# A nanobody on the helical face of UPF0342 protein CN497_20185

The surface this nanobody covers on its target, the Bacillaceae UPF0342 protein CN497_20185, is almost entirely helical. At one end lies a hydrophobic patch rimmed by glutamines, and from there a helix bearing both charged and nonpolar side chains runs alongside the binder's framework.

Target sequence: MDVNLYNMTHDFERVLRRSNEFKSLKNIYREVNADPETKKLFNKFHNLQIELQNKQMTGQKIMRDEIEEVQKIGEVVQKNEIIVRLTEAEQRMNILIMELSKIITKPLQELYGKFEER

Starting nanobody: EVQLLESGGGEVQPGGSLRLSCAASGFDFGLYVMSWYRQAPGKQREWVSYINVFGRPSYAESVKGRFTISRDNAKNTLYLQMSSLRAEDTAVYYCAKDKNPLSLSAFGLNLDVWGQGTLVTVKP

The predicted pose of the binder on its target:
């Protein structure tokens, strides 16, 4: 197999790290960590995400009071200016990744796409 | 079983309005980012909008200001209010569920469940 594809993939990674979308996301994560109240809030929300992901993976039921706690934390999270800017930076990064994915997968979609009927 | 069922599609004149619904079942709806995608005949599926678990929306540039996404967690239902419809909005519209609970935004590669779609036709 030609190793040029692997080398070009590493070059692509380096360019992605320099993108405005990645730099913006990286800087916003630095802001989260630099503000003690935001960091505490983000960590609390992250720990709740991990708990619920573990329950999903193990088939455990998510209880009503856990859902209510998510909603309470969420009201605080979505009013935090730094976290709001984080979600906006993540959305721009997500759009970039989806556009790049379309380019990367285009040869396969051209080969296979007309065989998939919906 | 996780299921998503879209409804509310139909035929409409340019400049008209439609409201799409997506009824969800089999999962804790309020814990997941929900998305709308659309696919016009002969084209690739494209992202339209998502709404996060806290109700904060995001929109593709082509629909910004014309479409409004919303969710009703008590009814396990996702909505897309479409207005000022144009011919290029003609497509099958799909709702989709993010794989992970409590994501802050939708990541298109992480959508695990899709509805069957509802057709929106904007007649010339």
């Amino acid at each position: 197999m030609d190793v040029n594809l692997y080398n070009m993939t590493h070059d692509f990674e380096r360019v992605l790290r320099r993108s405005n979308e990645f730099k913006s996301l990286k800087n916003i994560y630095r802001e989260v960590n630099a503000d003690p109240e935001t960091k505490k809030l983000f960590n609390k929300f992250h720990n709740l995400q991990i708990e619920l992901q573990n329950k999903q993976m193990t088939g455990q039921k998510i209880m009503r009071d856990e859902i209510e706690e998510v909603q309470k934390i969420g009201e605080v999270v979505q009013k935090n200016e730094i976290i709001v800017r984080l979600t906006e930076a993540e959305q721009r990064m997500n759009i970039l990744i989806m556009e790049l994915s379309k380019i990367i997968t285009k040869p396969l979609q051209e080969l296979y796409g007309k065989f998939e009927e919906r | 079983e996780v299921q998503l069922l879209e409804s509310g599609g139909g035929e409409v004149q340019p400049g008209g309005s439609l409201r799409l619904s997506c009824a969800a079942s089999g999962f804790d709806f309020g814990l997941y980012v929900m998305s709308w995608y659309r696919q016009a005949p002969g084209k690739q599926r494209e992202w339209v909008s998502y709404i996060n678990v806290f109700g904060r929306p995001s929109y593709a540039e082509s629909v910004k200001g014309r479409f409004t996404i919303s969710r009703d967690n008590a009814k396990n239902t996702l909505y897309l209010q479409m207005s000022s419809l144009r011919a290029e909005d003609t497509a099958v519209y799909y709702c989709a569920k993010d794989k992970n609970p409590l994501s802050l935004s939708a990541f298109g590669l992480n959508l695990d469940v899709w509805g069957q779609g509802t057709l929106v036709t904007v007649k010339p």

Residues are numbered sequentially along each chain, without an antibody numbering scheme. Every structure here is a model, and every verdict on binding is a prediction drawn from it, not a measurement.

At the start, binder Leu31 in CDR1, Phe54 in CDR2 and Leu102 in CDR3 share the patch around target Phe45, Leu52 and Val70. Binder Arg56 forms a salt bridge with target Glu88, and framework Trp47 rests on target Ile95 and Met98. Each candidate is made from the parent, meaning the best design so far, and all mutations are in the binder.

## CDR3 across the helices

The first candidate combines Y32Q, S105R and F107S. In the parent, Tyr32 hydrogen-bonds to target Gln56, Ser105 grazes target Glu90, and Phe107 lies against target Asn94 and Ile97. Binding after these mutations is tentatively predicted to be reduced, and the parent stays. The model finds no reliable placement for the binder, so there are no new contacts to read and no single mutation to blame.

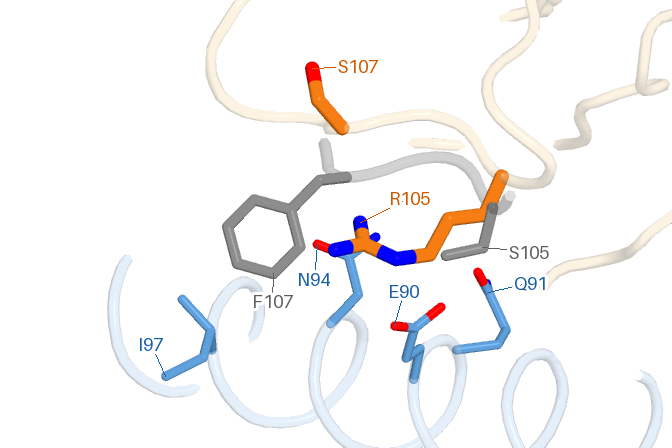
S105R and F107S near target Glu90, Gln91, Asn94 and Ile97, with old side chains gray, new ones orange and target residues blue. Only one of the repeated predictions is pictured each time, with dashes for its possible hydrogen bonds; a bond that most other predictions lack is treated as absent in the text.

P101V replaces a proline that sits against target Leu52, Gln53 and Gln56. Predicted binding under P101V is improved, and this candidate becomes the parent. Val101 keeps those neighbors and adds a backbone hydrogen bond to target Gln53, although binder Leu102 loses touch with target Leu52. Proline lacks an amide hydrogen and restricts the backbone, so removing it probably helps the loop meet the glutamine.

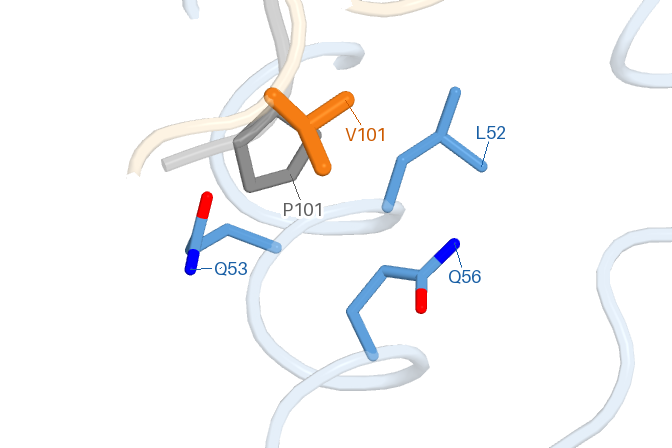
P101V beside target Leu52, Gln53 and Gln56.

## CDR2 and CDR3 around the hydrophobic patch

F54D changes a CDR2 residue whose ring nestles among target Phe45, Gly74, Val77 and Gln78, and which also has a backbone hydrogen bond to that glutamine. The bottom line on F54D is far poorer predicted binding, so it is dropped. No dependable pose emerges. A carboxylate is costly to strip of water, and this largely nonpolar site probably offers little in return.

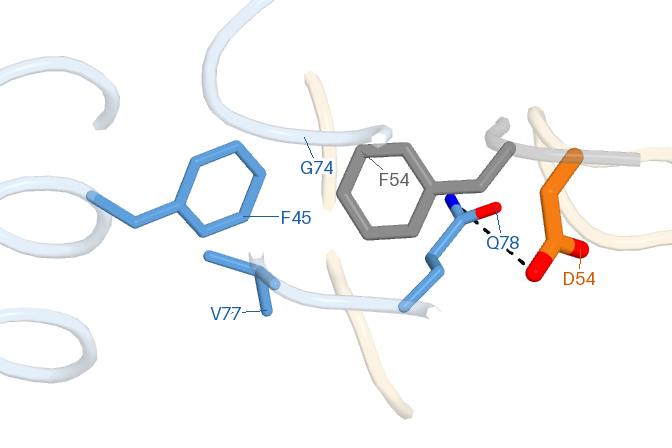
F54D with target Phe45, Gly74, Val77 and Gln78.

F54S puts a small, neutral side chain in place of the same ring between target Phe45 and Gln78. Binding after F54S is provisionally predicted to be greatly reduced, and Phe54 stays. Again the binder's position is uncertain. Since serine is uncharged, the likelier common cause is loss of the ring, which can fill the hollow left by target Gly74.

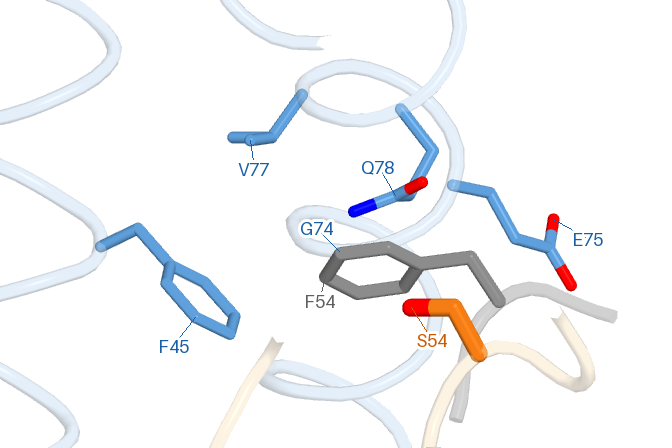
F54S with target Phe45, Gly74, Glu75, Val77 and Gln78.

In CDR3, V101P comes together with S103N and L109I. The parent's Val101 contacts target Leu52, Gln53 and Gln56, Ser103 brushes target Gln49, and Leu109 leans on target Ile97 and Met98. Modeled binding under this set is impaired, and none of it is kept. Pro101 loses the hydrogen bond to target Gln53 and the packing on Gln56, Asn103 remains marginal, and Ile109 has no lasting contact. Elsewhere, contacts are both gained and lost. The result fits the earlier preference for valine over proline, though the other mutations may contribute.

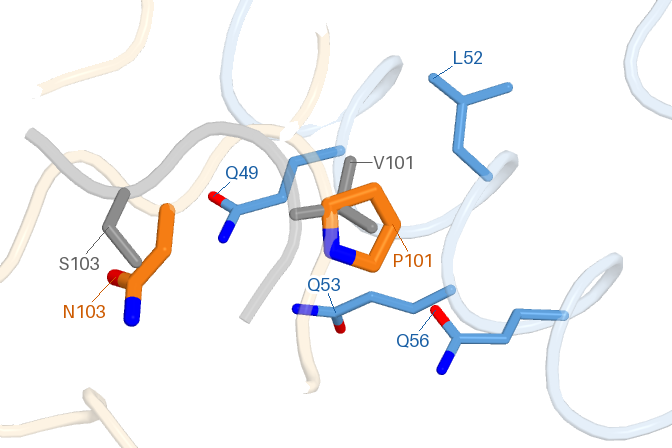
V101P and S103N beside target Gln49, Leu52, Gln53 and Gln56.

F54L exchanges the ring that touches target Phe45, Gly74, Val77 and Gln78 for a branched aliphatic group. On balance, F54L gives poorer predicted binding and is set aside, though it costs less than aspartate or serine. Leu54 meets target Gly74, Glu75 and Gln78 but misses Phe45 and Val77, and the backbone hydrogen bond goes. Binder Leu31 also leaves target Val70. Hydrophobicity seems to do part of the job, with the ring's reach and flatness supplying the rest.

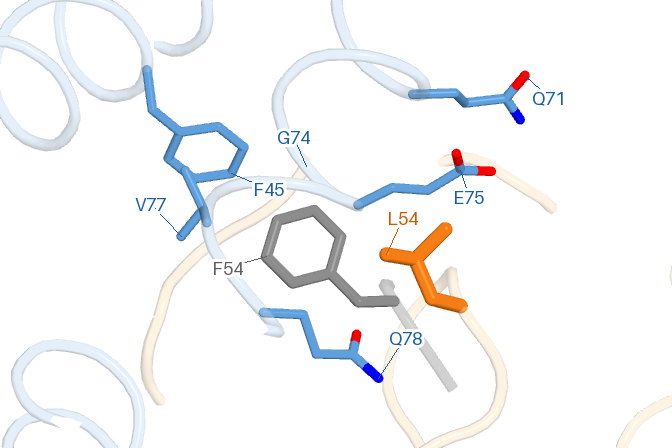
F54L among target Phe45, Gln71, Gly74, Glu75, Val77 and Gln78.

Y50F removes the hydroxyl from a CDR2 tyrosine that both packs against and hydrogen-bonds to target Gln91. Binding after Y50F is tentatively predicted to be about unchanged, and the parent keeps tyrosine. Phe50 retains the packing without the hydrogen bond, which suggests that this bond is worth little more than the bonds to water it replaces.

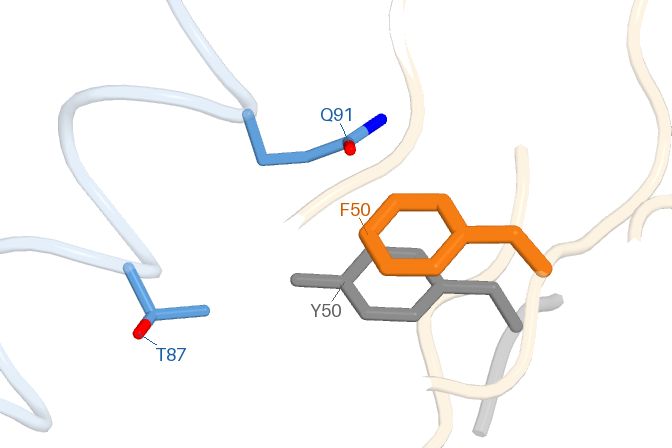
Y50F next to target Thr87 and Gln91.

## The CDR1 edge and its neighboring loops

G30L adds a side chain in CDR1, where glycine makes no consistent contact with the target. Computed binding under G30L is improved, and the mutation joins the parent. Leu30 reaches target Ile67, and the neighboring binder Leu31 now touches it too. The likely benefit is an extension of the hydrophobic interface at its edge.

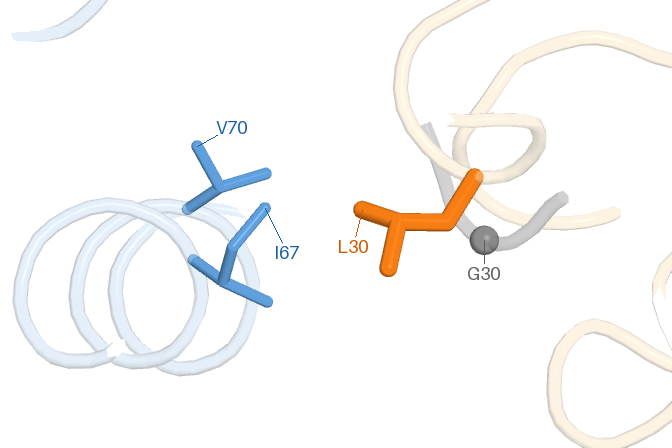
G30L beside target Ile67 and Val70.

S105L enlarges the CDR3 serine that only skims target Glu90. The upshot of S105L is that predicted binding is essentially unaffected, so serine stays. Leu105 does pack against the glutamate, but a nonpolar group probably gains little from covering a charged one.

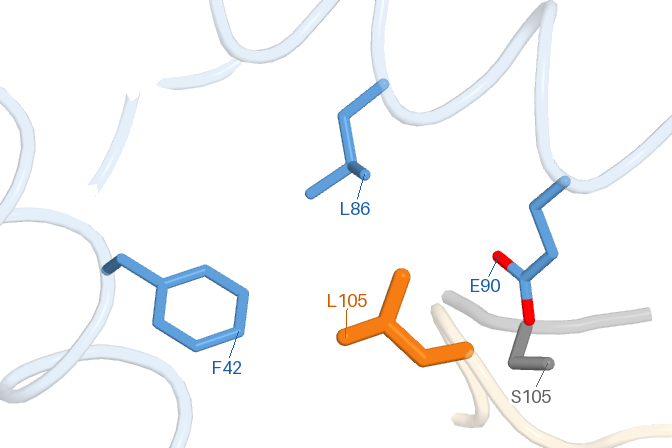
S105L near target Phe42, Leu86 and Glu90.

V101L lengthens a side chain lying against target Leu52, Gln53 and Gln56, at a position that in this parent has backbone hydrogen bonds to target Gln49 and Gln53. Binding after V101L is provisionally predicted to be reduced, and valine is retained. Leu101 keeps all these contacts, so they do not explain the drop. Binder Leu31 does lose target Ile67, perhaps because the extra bulk nudges CDR1.

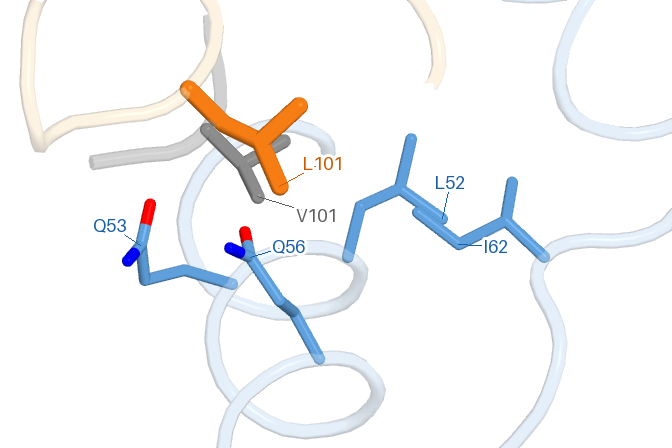
V101L with target Leu52, Gln53, Gln56 and Ile62.

The next candidate carries F54K, P57A and F107V. Binder Phe54 occupies its site by target Phe45 and Gly74, while Pro57 just reaches target Gln91 and Phe107 now only grazes target Asn94 and Ile97. Predicted binding under this combination is severely impaired, and the parent stands. The complex cannot be modeled with confidence. Losing Phe54 is the natural suspect, given the single mutations there, but its share is not isolated.

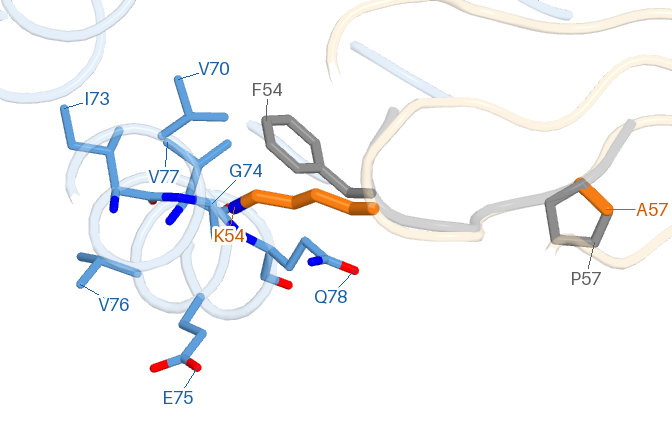
F54K and P57A, with the variant laid onto the earlier design's pose, near target Val70 and Ile73 through Gln78.

L31T, S58T and Y59D span CDR1 and CDR2. The parent's Leu31 is tucked against target Ile62, Ile67 and Val70, Ser58 meets target Gln91, and Tyr59 lightly touches target Ile95. The bottom line here is far poorer predicted binding, and the candidate is discarded. It yields no trustworthy pose. Threonine may be too short and polar for that aliphatic cluster, or aspartate unwelcome near target Ile95, but the effects cannot be separated.

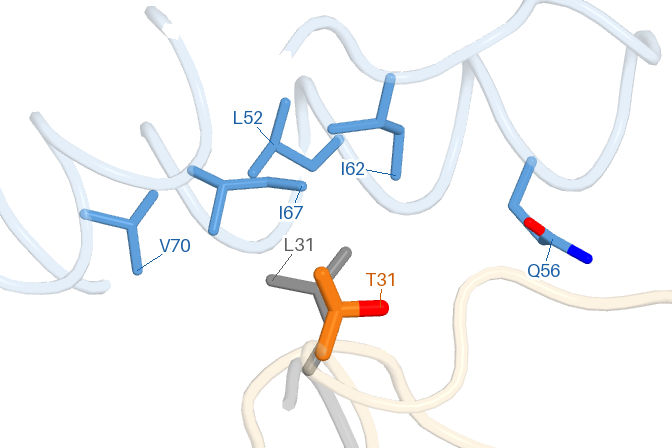
L31T among target Leu52, Gln56, Ile62, Ile67 and Val70.

L30I moves the branch point of the side chain resting on target Ile67. Binding after L30I is tentatively predicted to be much the same, so Leu30 remains. Ile30 holds that contact and also reaches target Gln71. This edge apparently accepts either aliphatic shape.

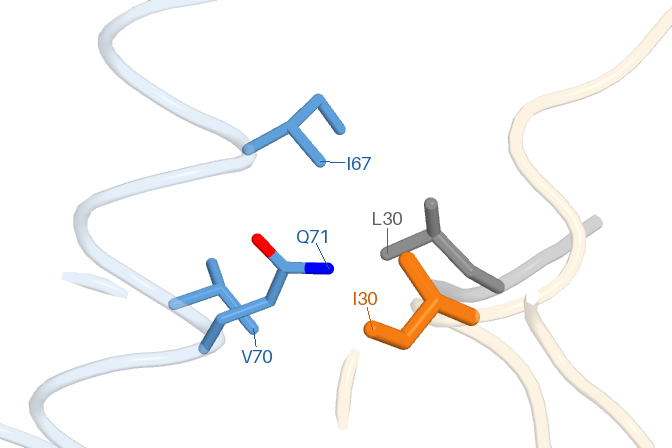
L30I beside target Ile67, Val70 and Gln71.

## CDR3 along the helix from target Asn94 to Lys102

V33S, F107N and G108E come as a group. In the parent, Val33 has no stable contact with the target, Phe107 skims target Asn94 and Ile97, and Gly108 just reaches the same asparagine. Predicted binding under these mutations is greatly improved, and all three pass into the parent.

The binder shifts its pose. Glu108 lies across target Met98 and forms a salt bridge with target Lys102, Asn107 settles against target Asn94, and Ser33 still has no steady partner. Binder Phe54 gains target Val70, Trp47 trades target Met98 for Gln91, and Leu31 trades target Ile67 and Val70 for Gln56. The salt bridge is an attractive explanation, but with three mutations and a changed pose, the credit belongs to the set.

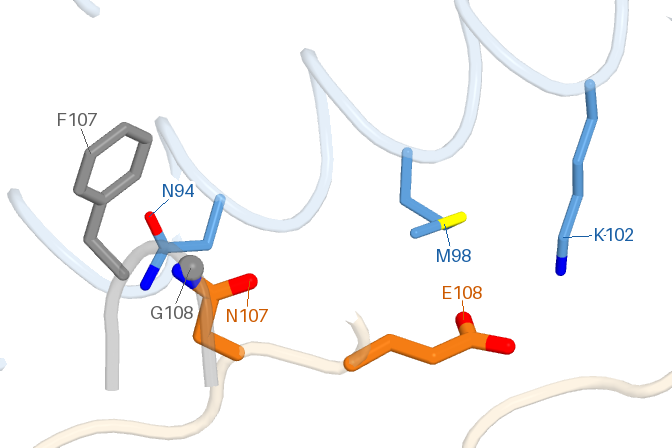
G108E and F107N, with the old binder laid onto the new pose, beside target Asn94, Met98 and Lys102.

L109A trims a CDR3 leucine that rests on target Met98. The net result of L109A is little change in predicted binding, and the parent keeps leucine. Ala109 scarcely reaches the methionine, while binder Leu30 picks up contact with target Ile67. Either the Leu109 contact is worth little in this pose or the gain in CDR1 offsets its loss.

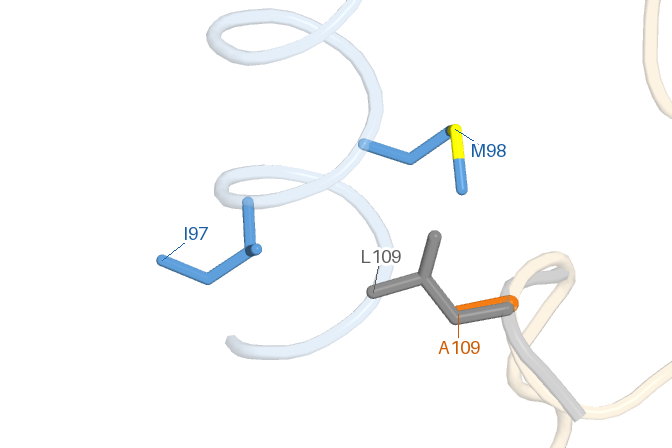
L109A near target Ile97 and Met98.

V101I, S103T and N107D all fall in CDR3. The parent's Val101 sits against target Leu52, Gln53 and Gln56, Ser103 brushes target Gln49, and Asn107 contacts target Asn94. Binding after these mutations is tentatively predicted to be reduced, and they are not kept. Ile101 retains the backbone hydrogen bond to target Gln53 but no longer packs against it, while Thr103 and Asp107 touch what their predecessors did. Binder Leu31, Lys99 and Leu102 lose contacts with target Gln56, Gln53 and Leu48, respectively. Extra bulk at binder position 101 would fit the V101L result, though the other changes, including the new charge, may also matter.

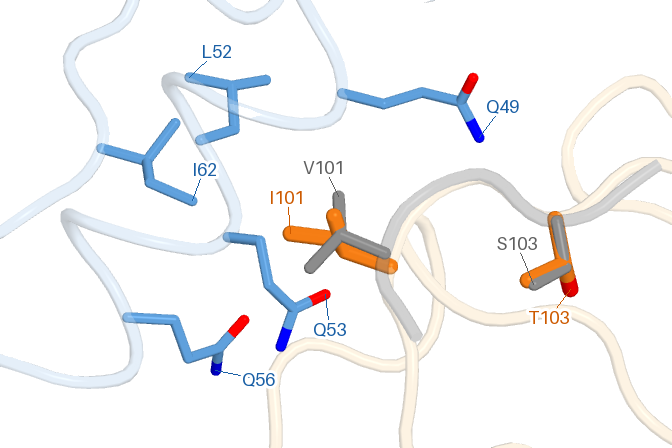
V101I and S103T with target Gln49, Leu52, Gln53, Gln56 and Ile62.

## The interface as a whole

The best design carries G30L, V33S, P101V, F107N and G108E. Its interface is modeled with confidence, and it is predicted to bind far better than the starting nanobody.

Final nanobody: EVQLLESGGGEVQPGGSLRLSCAASGFDFLLYSMSWYRQAPGKQREWVSYINVFGRPSYAESVKGRFTISRDNAKNTLYLQMSSLRAEDTAVYYCAKDKNVLSLSANELNLDVWGQGTLVTVKP

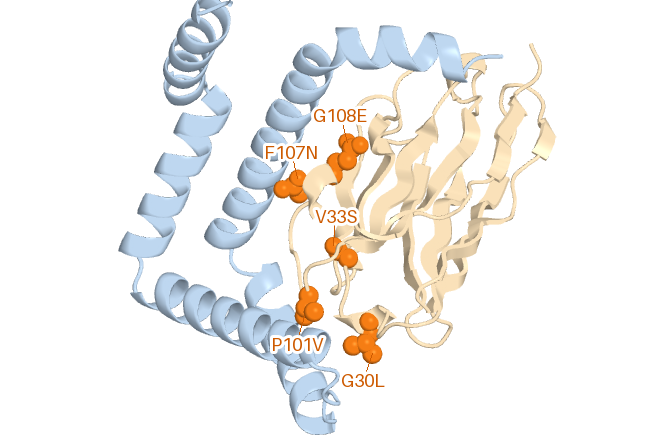
The whole final complex, with the target pale blue, the binder pale orange and side chains that differ from the start as orange spheres.

The predictions favor a binder that covers the patch around target Phe45 and Val70 with nonpolar side chains. An aromatic ring at binder position 54 has the clearest support, since leucine falls short and aspartate or serine falls much further. Binder Leu102 and Leu104 share that patch and Arg56 pairs with target Glu88, though none of the three is tested. At binder position 101, valine is preferred, apparently because it allows backbone hydrogen bonding without crowding. Leucine or isoleucine suits position 30, near target Ile67.

Along the helix bearing target Asn94, Met98 and Lys102, the models favor polar Asn107 and acidic Glu108, introduced together with Ser33. Binder positions 50, 105 and 109 tolerate the single mutations tried. The predictions argue against replacing Phe54, against proline or a side chain larger than valine at 101 and, less certainly, against making Leu31 polar.